The target is an ArnR1-like winged helix-turn-helix domain-containing protein from Nitrososphaera.

Target sequence: MQKMTAGRRKSKRNKLEIYATILEVIRLGTDRITRISYGVGVPLDRLNVMASDLCSFGLARKMADDEGTRYSITPRGSEFLDTYWKMKGFLEIMGDGEY

Starting antibody Fv, numbered sequentially along each chain: VH: QVQLQESGPGLVKPSQTLSLTCTVSGYSITDGYDWNWIRQHPGKGLEWIGYIDSDGSTDYNPSLKSRVTISRDTSKNQFSLKLSSVTAADTAVYYCAREDREESYWGQGTLVTVSS VL: DVVMTQSPLSLPVTLGQPASISCRSSQSLSLRFGNNFLEWFQQRPGQSPRLLIYGASNRASGVPDRFSGSGSGTDFTLKISRVEAEDVGVYYCYQGLFYSPTFGQGTKLEIK

Folding the sequences together gives this model.
């Protein structure tokens, strides 16, 4: 539990962080949309939109068979996620870690 | 309030198909979450069997996958388990369950005995 | 699959004394954003499992504050500060996020 009772914080995740979290969850082996929604902490309706965005960006891939749909990360998605983490590390050095 | 209840035969003969139904009230199985089947052998721990999610996608325990089908009847708000070619090793209490991020809802469990 | 290993598997405890149960996962259950995807369940004799702890450290609704969870990465702990008679049962750690959902072997808590 975060320090909500203490009151000072940045509580909202920006859209970029949510995309990165989706890709991280998928890369770690979570590929069903309801499990991704659970792992990311975003309502299923919004998660569906953002997962679709990631596919259109070429960062994720949606695959379907007779058991349903799965998501996987693409090589470009892995590069994006690794770059995101590197940039986040620099931002923390330069300031209070607002990202 | 969400409630789950298992139903089905308590006795199944070897080589036949075990068939169970979970009836869900208080929430539509198409609106979210994973709808799980889990079993517990006598005197042993919990074993996840599989789930069907709110969009109808399924996943199964790899050790059971060749014998398991999970399906749903959205008009009755039910999801079902079929386990084929059963043996005495499939004797267990069978639970249906919904996993939330901060809550978990389980049926009361139903004992299925595989015996001739 | 993620293997969940509990210790001890049998835990006799004197009433009023603390109890501690360890769970180790074969891979990290932590996201870089600080979330830990480890749950603890309690199963009292003759009952269905009940969620005690989610997110490694958050008590589920209706769970007494003598139960606490901690840990990150691959190592997690459930603690009961003062064991009561109603705490008898089997405790399972669980992960439902990565690959197939998996349970630990269970820890049977008994009053000695």
């Amino acid at each position: 539990m975060q320090k909500m009772t203490a009151g000072r914080r940045k509580s909202k995740r920006n859209k970029l962080e949510i995309y990165a979290t989706i890709l991280e969850v998928i890369r770690l082996g979570t590929d069903r949309i309801t499990r991704i929604s659970y792992g990311v902490g975003v309502p299923l309706d919004r998660l569906n939109v953002m997962a679709s965005d990631l596919c259109s960006f070429g960062l994720a891939r949606k695959m379907a068979d007779d058991e349903g749909t799965r998501y996987s990360i693409t090589p470009r998605g892995s590069e994006f996620l690794d770059t995101y983490w590197k940039m986040k590390g620099f931002l923390e050095i330069m300031g209070d870690g607002e990202y | 309030q969400v409630q789950l209840q298992e139903s089905g035969p308590g006795l199944v003969k070897p080589s036949q198909t075990l068939s169970l139904t979970c009836t869900v009230s208080g929430y539509s199985i198409t609106d979210g979450y994973d709808w799980n089947w889990i079993r517990q052998h006598p005197g042993k721990g919990l074993e996840w069997i599989g789930y069907i999610d709110s969009d109808g996608s399924t996943d199964y325990n790899p050790s059971l996958k060749s014998r398991v089908t999970i399906s749903r009847d959205t008009s009755k708000n039910q999801f079902s388990l079929k386990l084929s070619s059963v043996t005495a090793a499939d004797t267990a209490v069978y639970y249906c369950a919904r996993e939330d991020r901060e809550e978990s809802y389980w049926g009361q469990g139903t004992l299925v005995t595989v015996s001739s | 699959d993620v293997v969940m290993t509990q210790s001890p598997l049998s835990l006799p405890v004197t009433l009023g004394q603390p109890a501690s149960i360890s769970c180790r996962s074969s891979q990290s259950l932590s996201l870089r954003f600080g979330n830990n995807f480890l749950e603890w369940f309690q199963q009292r004799p003759g009952q269905s499992p009940r969620l005690l702890i989610y997110g490694a450290s958050n008590r589920a609704s209706g769970v007494p504050d003598r139960f606490s969870g901690s840990g990150s990465g691959t190592d997690f702990t459930l603690k009961i500060s003062r064991v009561e008679a109603e705490d008898v049962g089997v405790y399972y750690c669980y992960q439902g996020l990565f690959y197939s959902p998996t349970f630990g072997q269970g820890t049977k808590l008994e009053i000695k």

All structures and binding effects described here are computed predictions, and none has been measured.

## Mutant 1: VL F98Y

Problem. VL F98, in CDR-L3, rests against target L28. Is binding predicted to survive F98Y intact?

Solution. No, it weakens sharply, and the starting design remains the incumbent. The mutant cannot be placed reliably on the target. Tyrosine adds only a hydroxyl, which may be too polar or bulky for this spot beside a leucine.

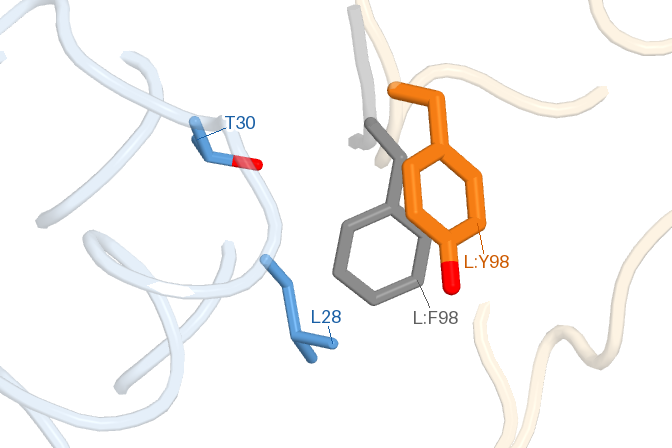
VL F98Y near target L28 and T30, with the old side chain gray, the new one orange and target residues blue. These views use one predicted model apiece and draw its polar contacts as dashes; a bond that most other predictions lack is treated as absent in the text.

## Mutant 2: VL R32K

Problem. VL R32, in CDR-L1, lies against target E24 and W85. Predict the consequence of R32K for target engagement.

Solution. Probably no change, so the incumbent stays. Lysine keeps both contacts and adds a backbone hydrogen bond to E24. Nearby, VL L31 reaches target E24, and VL F33 trades target T21 for K88. One long, positive side chain seems as good as the other.

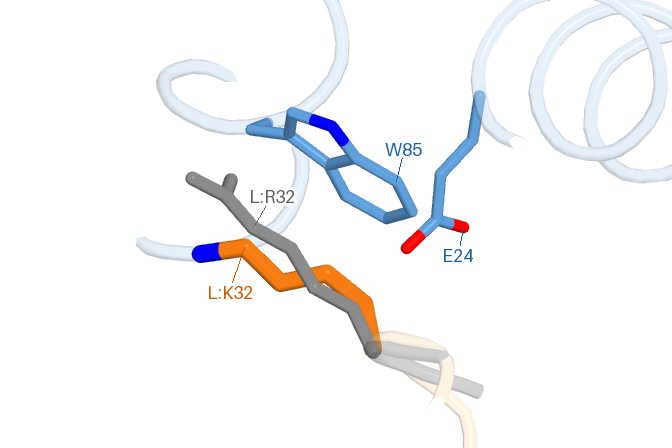
VL R32K with target E24 and W85.

## Mutant 3: VH T58I

Problem. VH T58, in CDR-H2, hydrogen-bonds through its backbone to target R32 and the backbone of target E67, which its hydroxyl also reaches. Is T58I predicted to bind more strongly?

Solution. Yes, it appears to, and it becomes the incumbent. The backbone bonds persist while the hydroxyl's bond disappears, so contacts do not explain the gain. Isoleucine favors an extended backbone and may steady the remaining bonds.

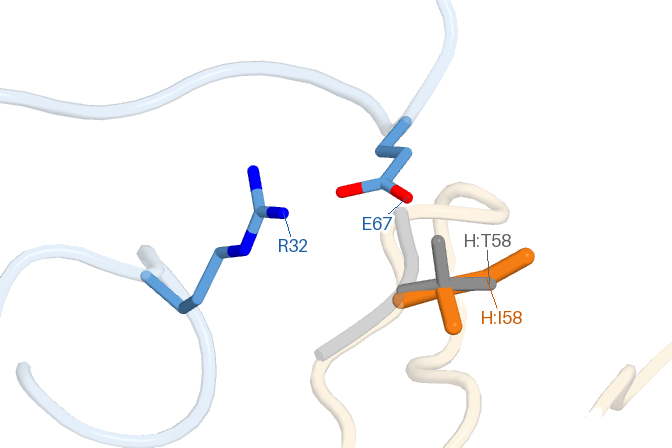
VH T58I with target R32 and E67.

## Mutant 4: VL R32K

Problem. With VH I58 in place, VL R32 still meets target E24 and W85. Is binding expected to survive R32K intact?

Solution. Yes, intact but unimproved, and the incumbent stands. Lysine again keeps both neighbors and forms a backbone hydrogen bond to E24, apparently without net benefit.

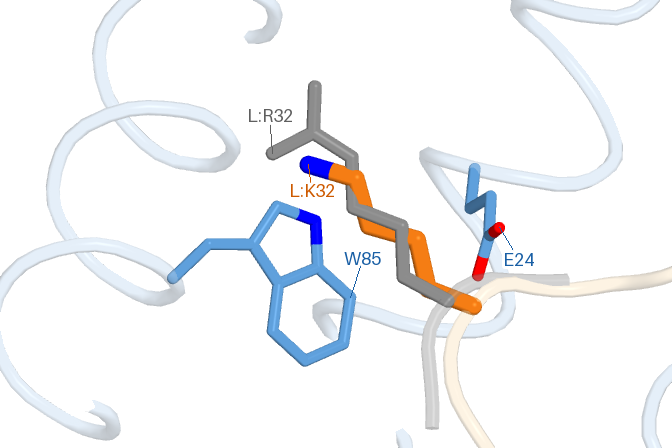
VL R32K beside target E24 and W85.

## Mutant 5: VH Y51A

Problem. VH Y51, in CDR-H2, presses against target R32 and R35. Predict the consequence of Y51A for engagement.

Solution. Probably much weaker engagement, so the mutation is dropped. No dependable binding arrangement emerges. An aromatic ring offers arginines a broad, electron-rich face, which alanine's methyl presumably cannot replace.

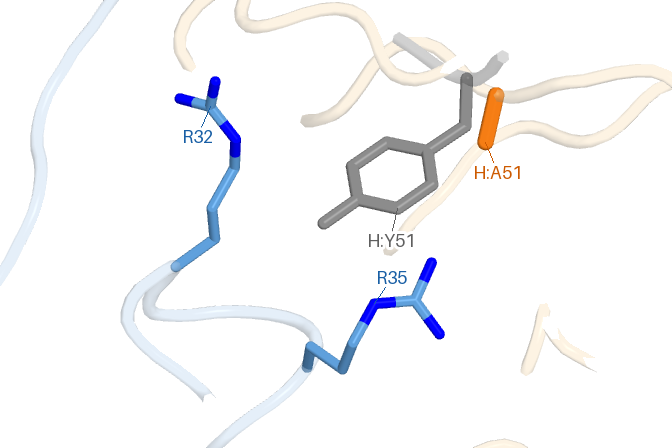
VH Y51A with target R32 and R35.

## Mutant 6: VL R32S

Problem. VL R32 lays a long, charged side chain against target E24 and W85. Is R32S predicted to bind more strongly?

Solution. No, it appears comparable, and the incumbent stays. Serine hydrogen-bonds to E24 through both backbone and side chain, and still touches W85. Since arginine, lysine and serine fare alike, neither length nor positive charge seems essential.

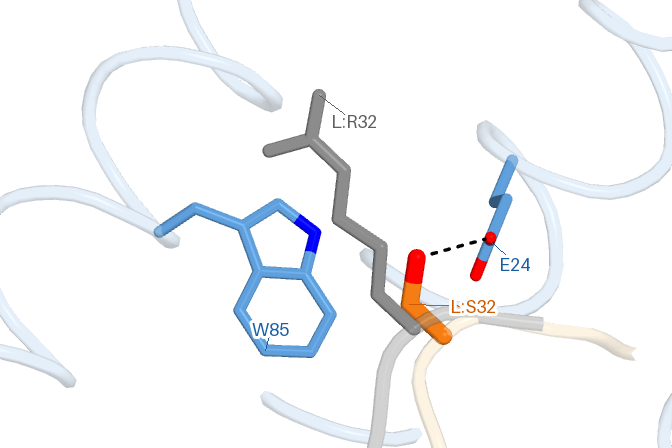
VL R32S with target E24 and W85.

## Mutant 7: VH Y33F

Problem. VH Y33, in CDR-H1, only grazes target T34. Does modelled binding survive Y33F intact?

Solution. Yes, it is essentially unchanged, as is the incumbent. Phenylalanine stays just as peripheral, suggesting that the hydroxyl contributes little.

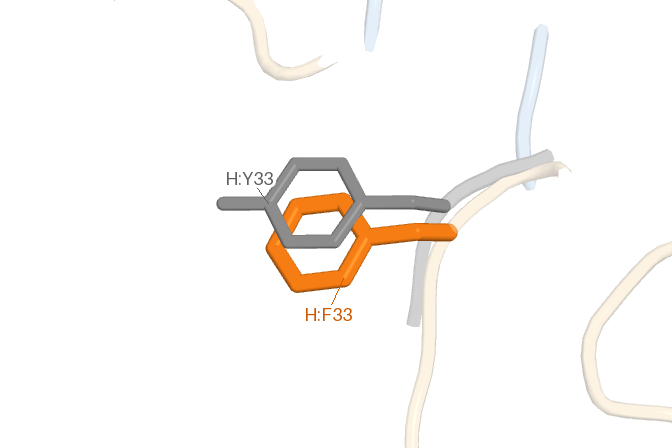
VH Y33F, with no target residue close enough to draw.

## Mutant 8: VH D100F

Problem. VH D100, in CDR-H3, brushes target Y38. Predict the consequence of D100F for engagement.

Solution. Probably no change, and the mutation is not kept. The ring settles against target S37 and Y38, but VH E99 loses its salt bridge to target R35. The gain and loss may cancel.

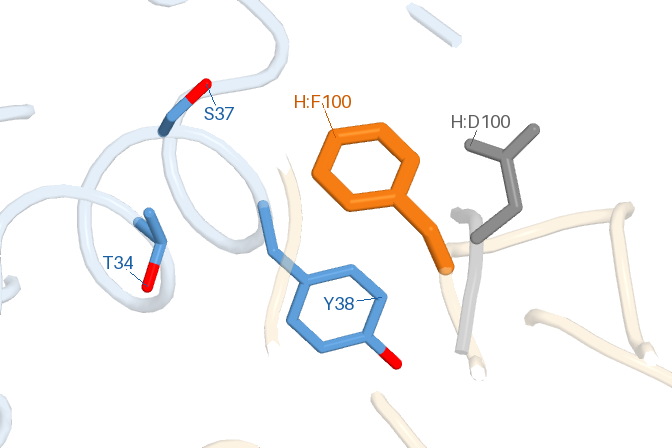
VH D100F with target T34, S37 and Y38.

## Mutant 9: VL P101G

Problem. VL P101, in CDR-L3, makes only slight contact with target R35. Is P101G predicted to bind more strongly?

Solution. No, it appears to bind more weakly, so proline stays. Glycine has no lasting target contact, although VL F33 picks up target E24. So small a lost contact explains little. More likely, proline's rigid ring holds the loop in a shape that flexible glycine cannot maintain.

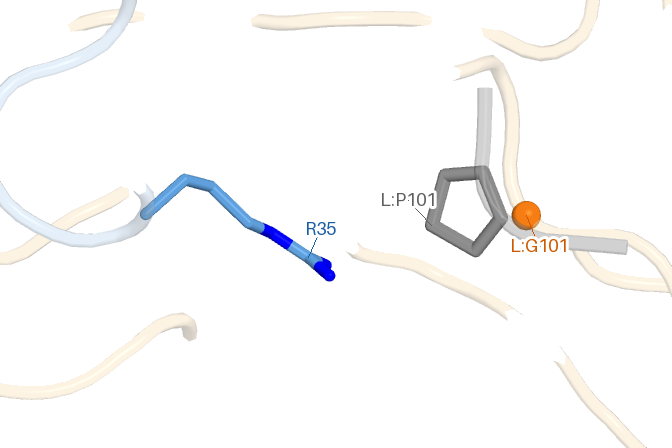
VL P101G with target R35.

## Mutant 10: VH S57G

Problem. VH S57, in CDR-H2, sits against target R32 and hydrogen-bonds to the backbone of target T69. Is binding predicted to survive S57G intact?

Solution. No, it weakens, and the incumbent holds. Glycine loses that bond and merely skims target R32, E67 and G68. VH D59 also stops nestling against target R32, and VH K65 loses its salt bridge to target E67. The polar side chain probably helps anchor this stretch.

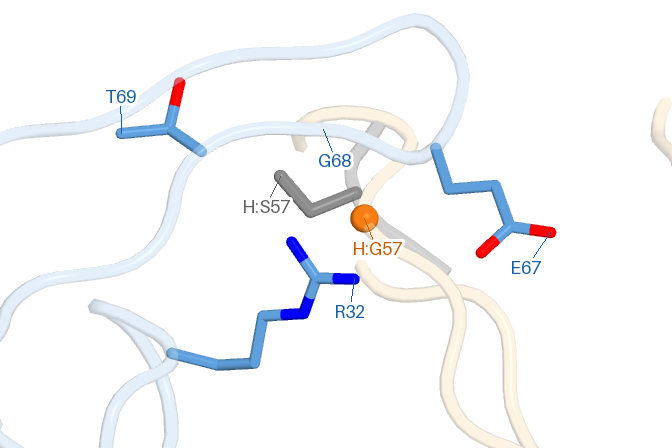
VH S57G with target R32, E67, G68 and T69.

## Mutant 11: VH D53W

Problem. VH D53, in CDR-H2, fits against target T34 and hydrogen-bonds to it. Predict the consequence of D53W for engagement.

Solution. Probably far weaker engagement, so aspartate stays. The prediction settles on no trustworthy complex. Tryptophan removes the acceptor for the threonine's hydroxyl and likely crowds the site.

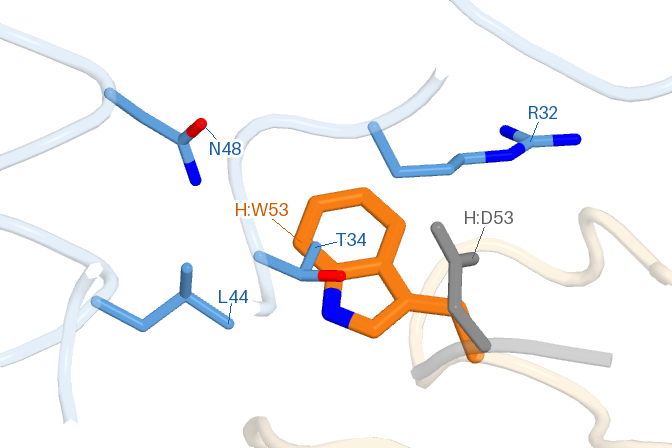
VH D53W with target R32, T34, L44 and N48.

## Mutant 12: VH D34A, VL R32K and VL F37V

Problem. VH D34, in CDR-H1, hydrogen-bonds to target T34 and forms a salt bridge with target R35. VL R32 meets target E24 and W85, while VL F37, in CDR-L1, covers target Y38 and G39. Is the mutant combining D34A, R32K and F37V predicted to bind more strongly?

Solution. Yes, it appears to, and all three mutations enter the incumbent. VH A34 gives up the polar bonds and scarcely reaches T34 or R35. VL K32 keeps its neighbors and adds the backbone bond to E24, though it approaches like-charged target R27. VL V37 retains Y38 and G39. Elsewhere, VL F33 gains target L81, VL E39 closes on target Y38, and VL L97 shifts from target Y38 to V25.

Smaller side chains may let the surfaces settle together better. R32K alone makes little difference, but no single mutation can be credited.

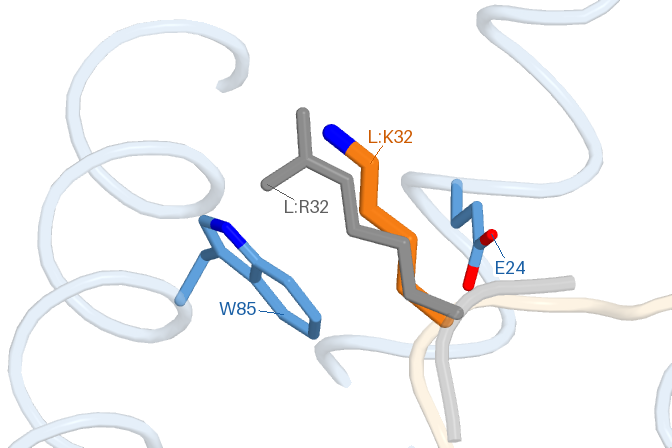
VL R32K, one mutation in this mutant, with target E24 and W85.

## Mutant 13: VH G32N

Problem. VH G32, in CDR-H1, lies just within reach of target L44. Does predicted binding survive G32N intact?

Solution. Yes, without improving, so the incumbent stays. Asparagine leans on L44, and VL F33 regains target T21. A polar amide probably earns little against a leucine.

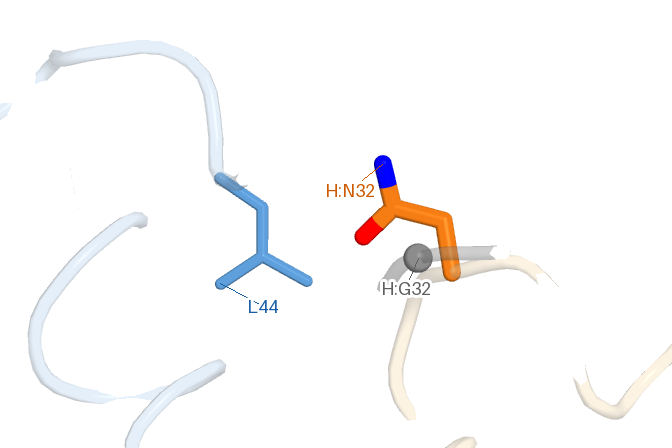
VH G32N with target L44.

## Mutant 14: VL F33N

Problem. VL F33, in CDR-L1, contacts target E17, A20, E24, L81, Y84 and W85. Predict the consequence of F33N for engagement.

Solution. Probably stronger engagement, and this mutant becomes the incumbent. Asparagine keeps only E17 and W85, while VL L97 gains target L28. The smaller footprint does not itself explain the improvement. A compact amide may suit this partly acidic surface better than a bulky hydrophobic ring.

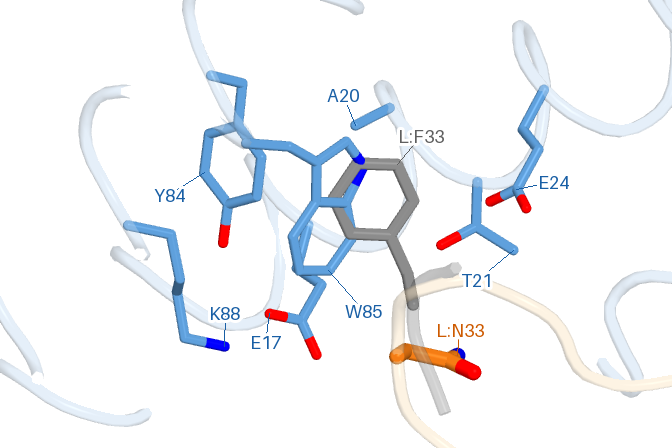
VL F33N with target E17, A20, T21, E24, Y84, W85 and K88.

## Mutant 15: VH D100E

Problem. VH D100 remains at the fringe of target Y38. Is D100E predicted to bind more strongly?

Solution. No, it appears comparable and is not adopted. The longer acid still only brushes Y38. Together with D100F, this suggests a tolerant position.

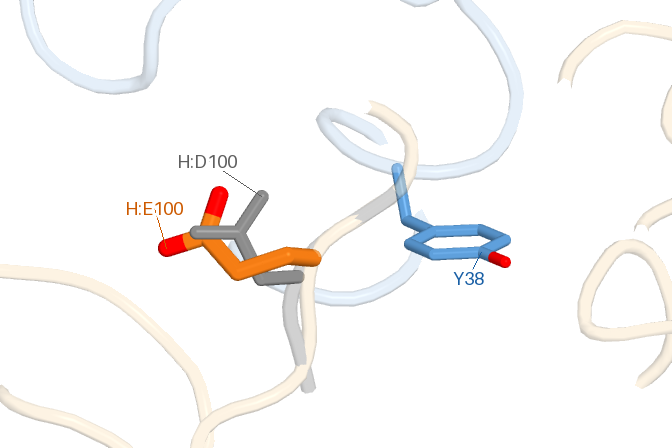
VH D100E with target Y38.

## Mutant 16: VH S57D

Problem. VH S57 still touches target R32 and bonds to the target T69 backbone. Is binding expected to survive S57D intact?

Solution. Yes, at about the same level, so the incumbent stands. Aspartate preserves both interactions and also meets target G68. The contrast with glycine suggests that a small side chain able to make the T69 bond is what matters.

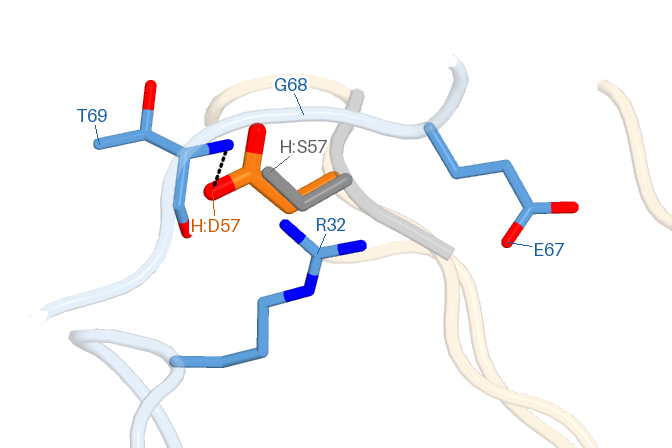
VH S57D with target R32, E67, G68 and T69.

## The resulting design

The best design is mutant 14, carrying VH D34A and T58I with VL R32K, F33N and F37V. It is predicted to bind far better than the starting design, with a confidently modelled interface.

Final sequence: VH: QVQLQESGPGLVKPSQTLSLTCTVSGYSITDGYAWNWIRQHPGKGLEWIGYIDSDGSIDYNPSLKSRVTISRDTSKNQFSLKLSSVTAADTAVYYCAREDREESYWGQGTLVTVSS VL: DVVMTQSPLSLPVTLGQPASISCRSSQSLSLKNGNNVLEWFQQRPGQSPRLLIYGASNRASGVPDRFSGSGSGTDFTLKISRVEAEDVGVYYCYQGLFYSPTFGQGTKLEIK

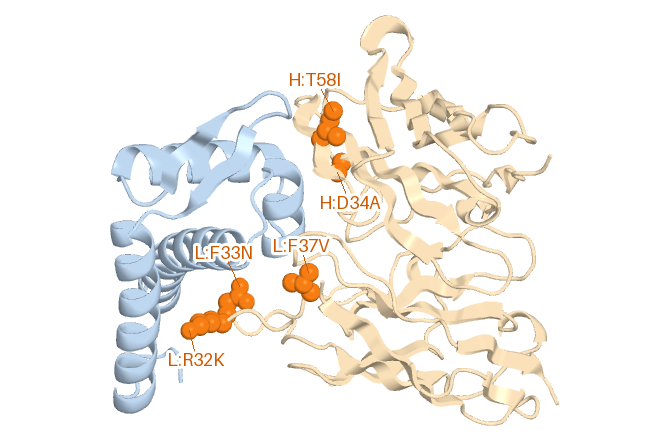
The final complex, with the target pale blue, the binder pale orange and side chains that differ from the start as orange spheres.

## What this target wants

The predictions favor a well-preserved CDR-H2: aromatic VH Y51 against target R32 and R35, compact VH D53 bonding to target T34, and serine or aspartate at VH 57 for the target T69 backbone. At VH 58, isoleucine is preferred to threonine and keeps the backbone bonds to target R32 and E67. Acidic VH D59 and E99 pair with target arginines, while VH R101 and VL E39 hydrogen-bond to target Y38, though none of these is tested by mutation.

In VL, the predictions favor hydrophobic F98 against target L28, rigid P101, and small, polar N33 beside target E17 and W85. VL V37 and VH A34 are supported only in combination with VL K32. VL 32 and VH 32, 33 and 100 tolerate the substitutions tried.

The changes to avoid are a hydroxyl on VL F98, loss of the VH Y51 ring, tryptophan at VH 53, and glycine at VH 57 or VL 101. Extra contacts alone do not guarantee stronger predicted binding.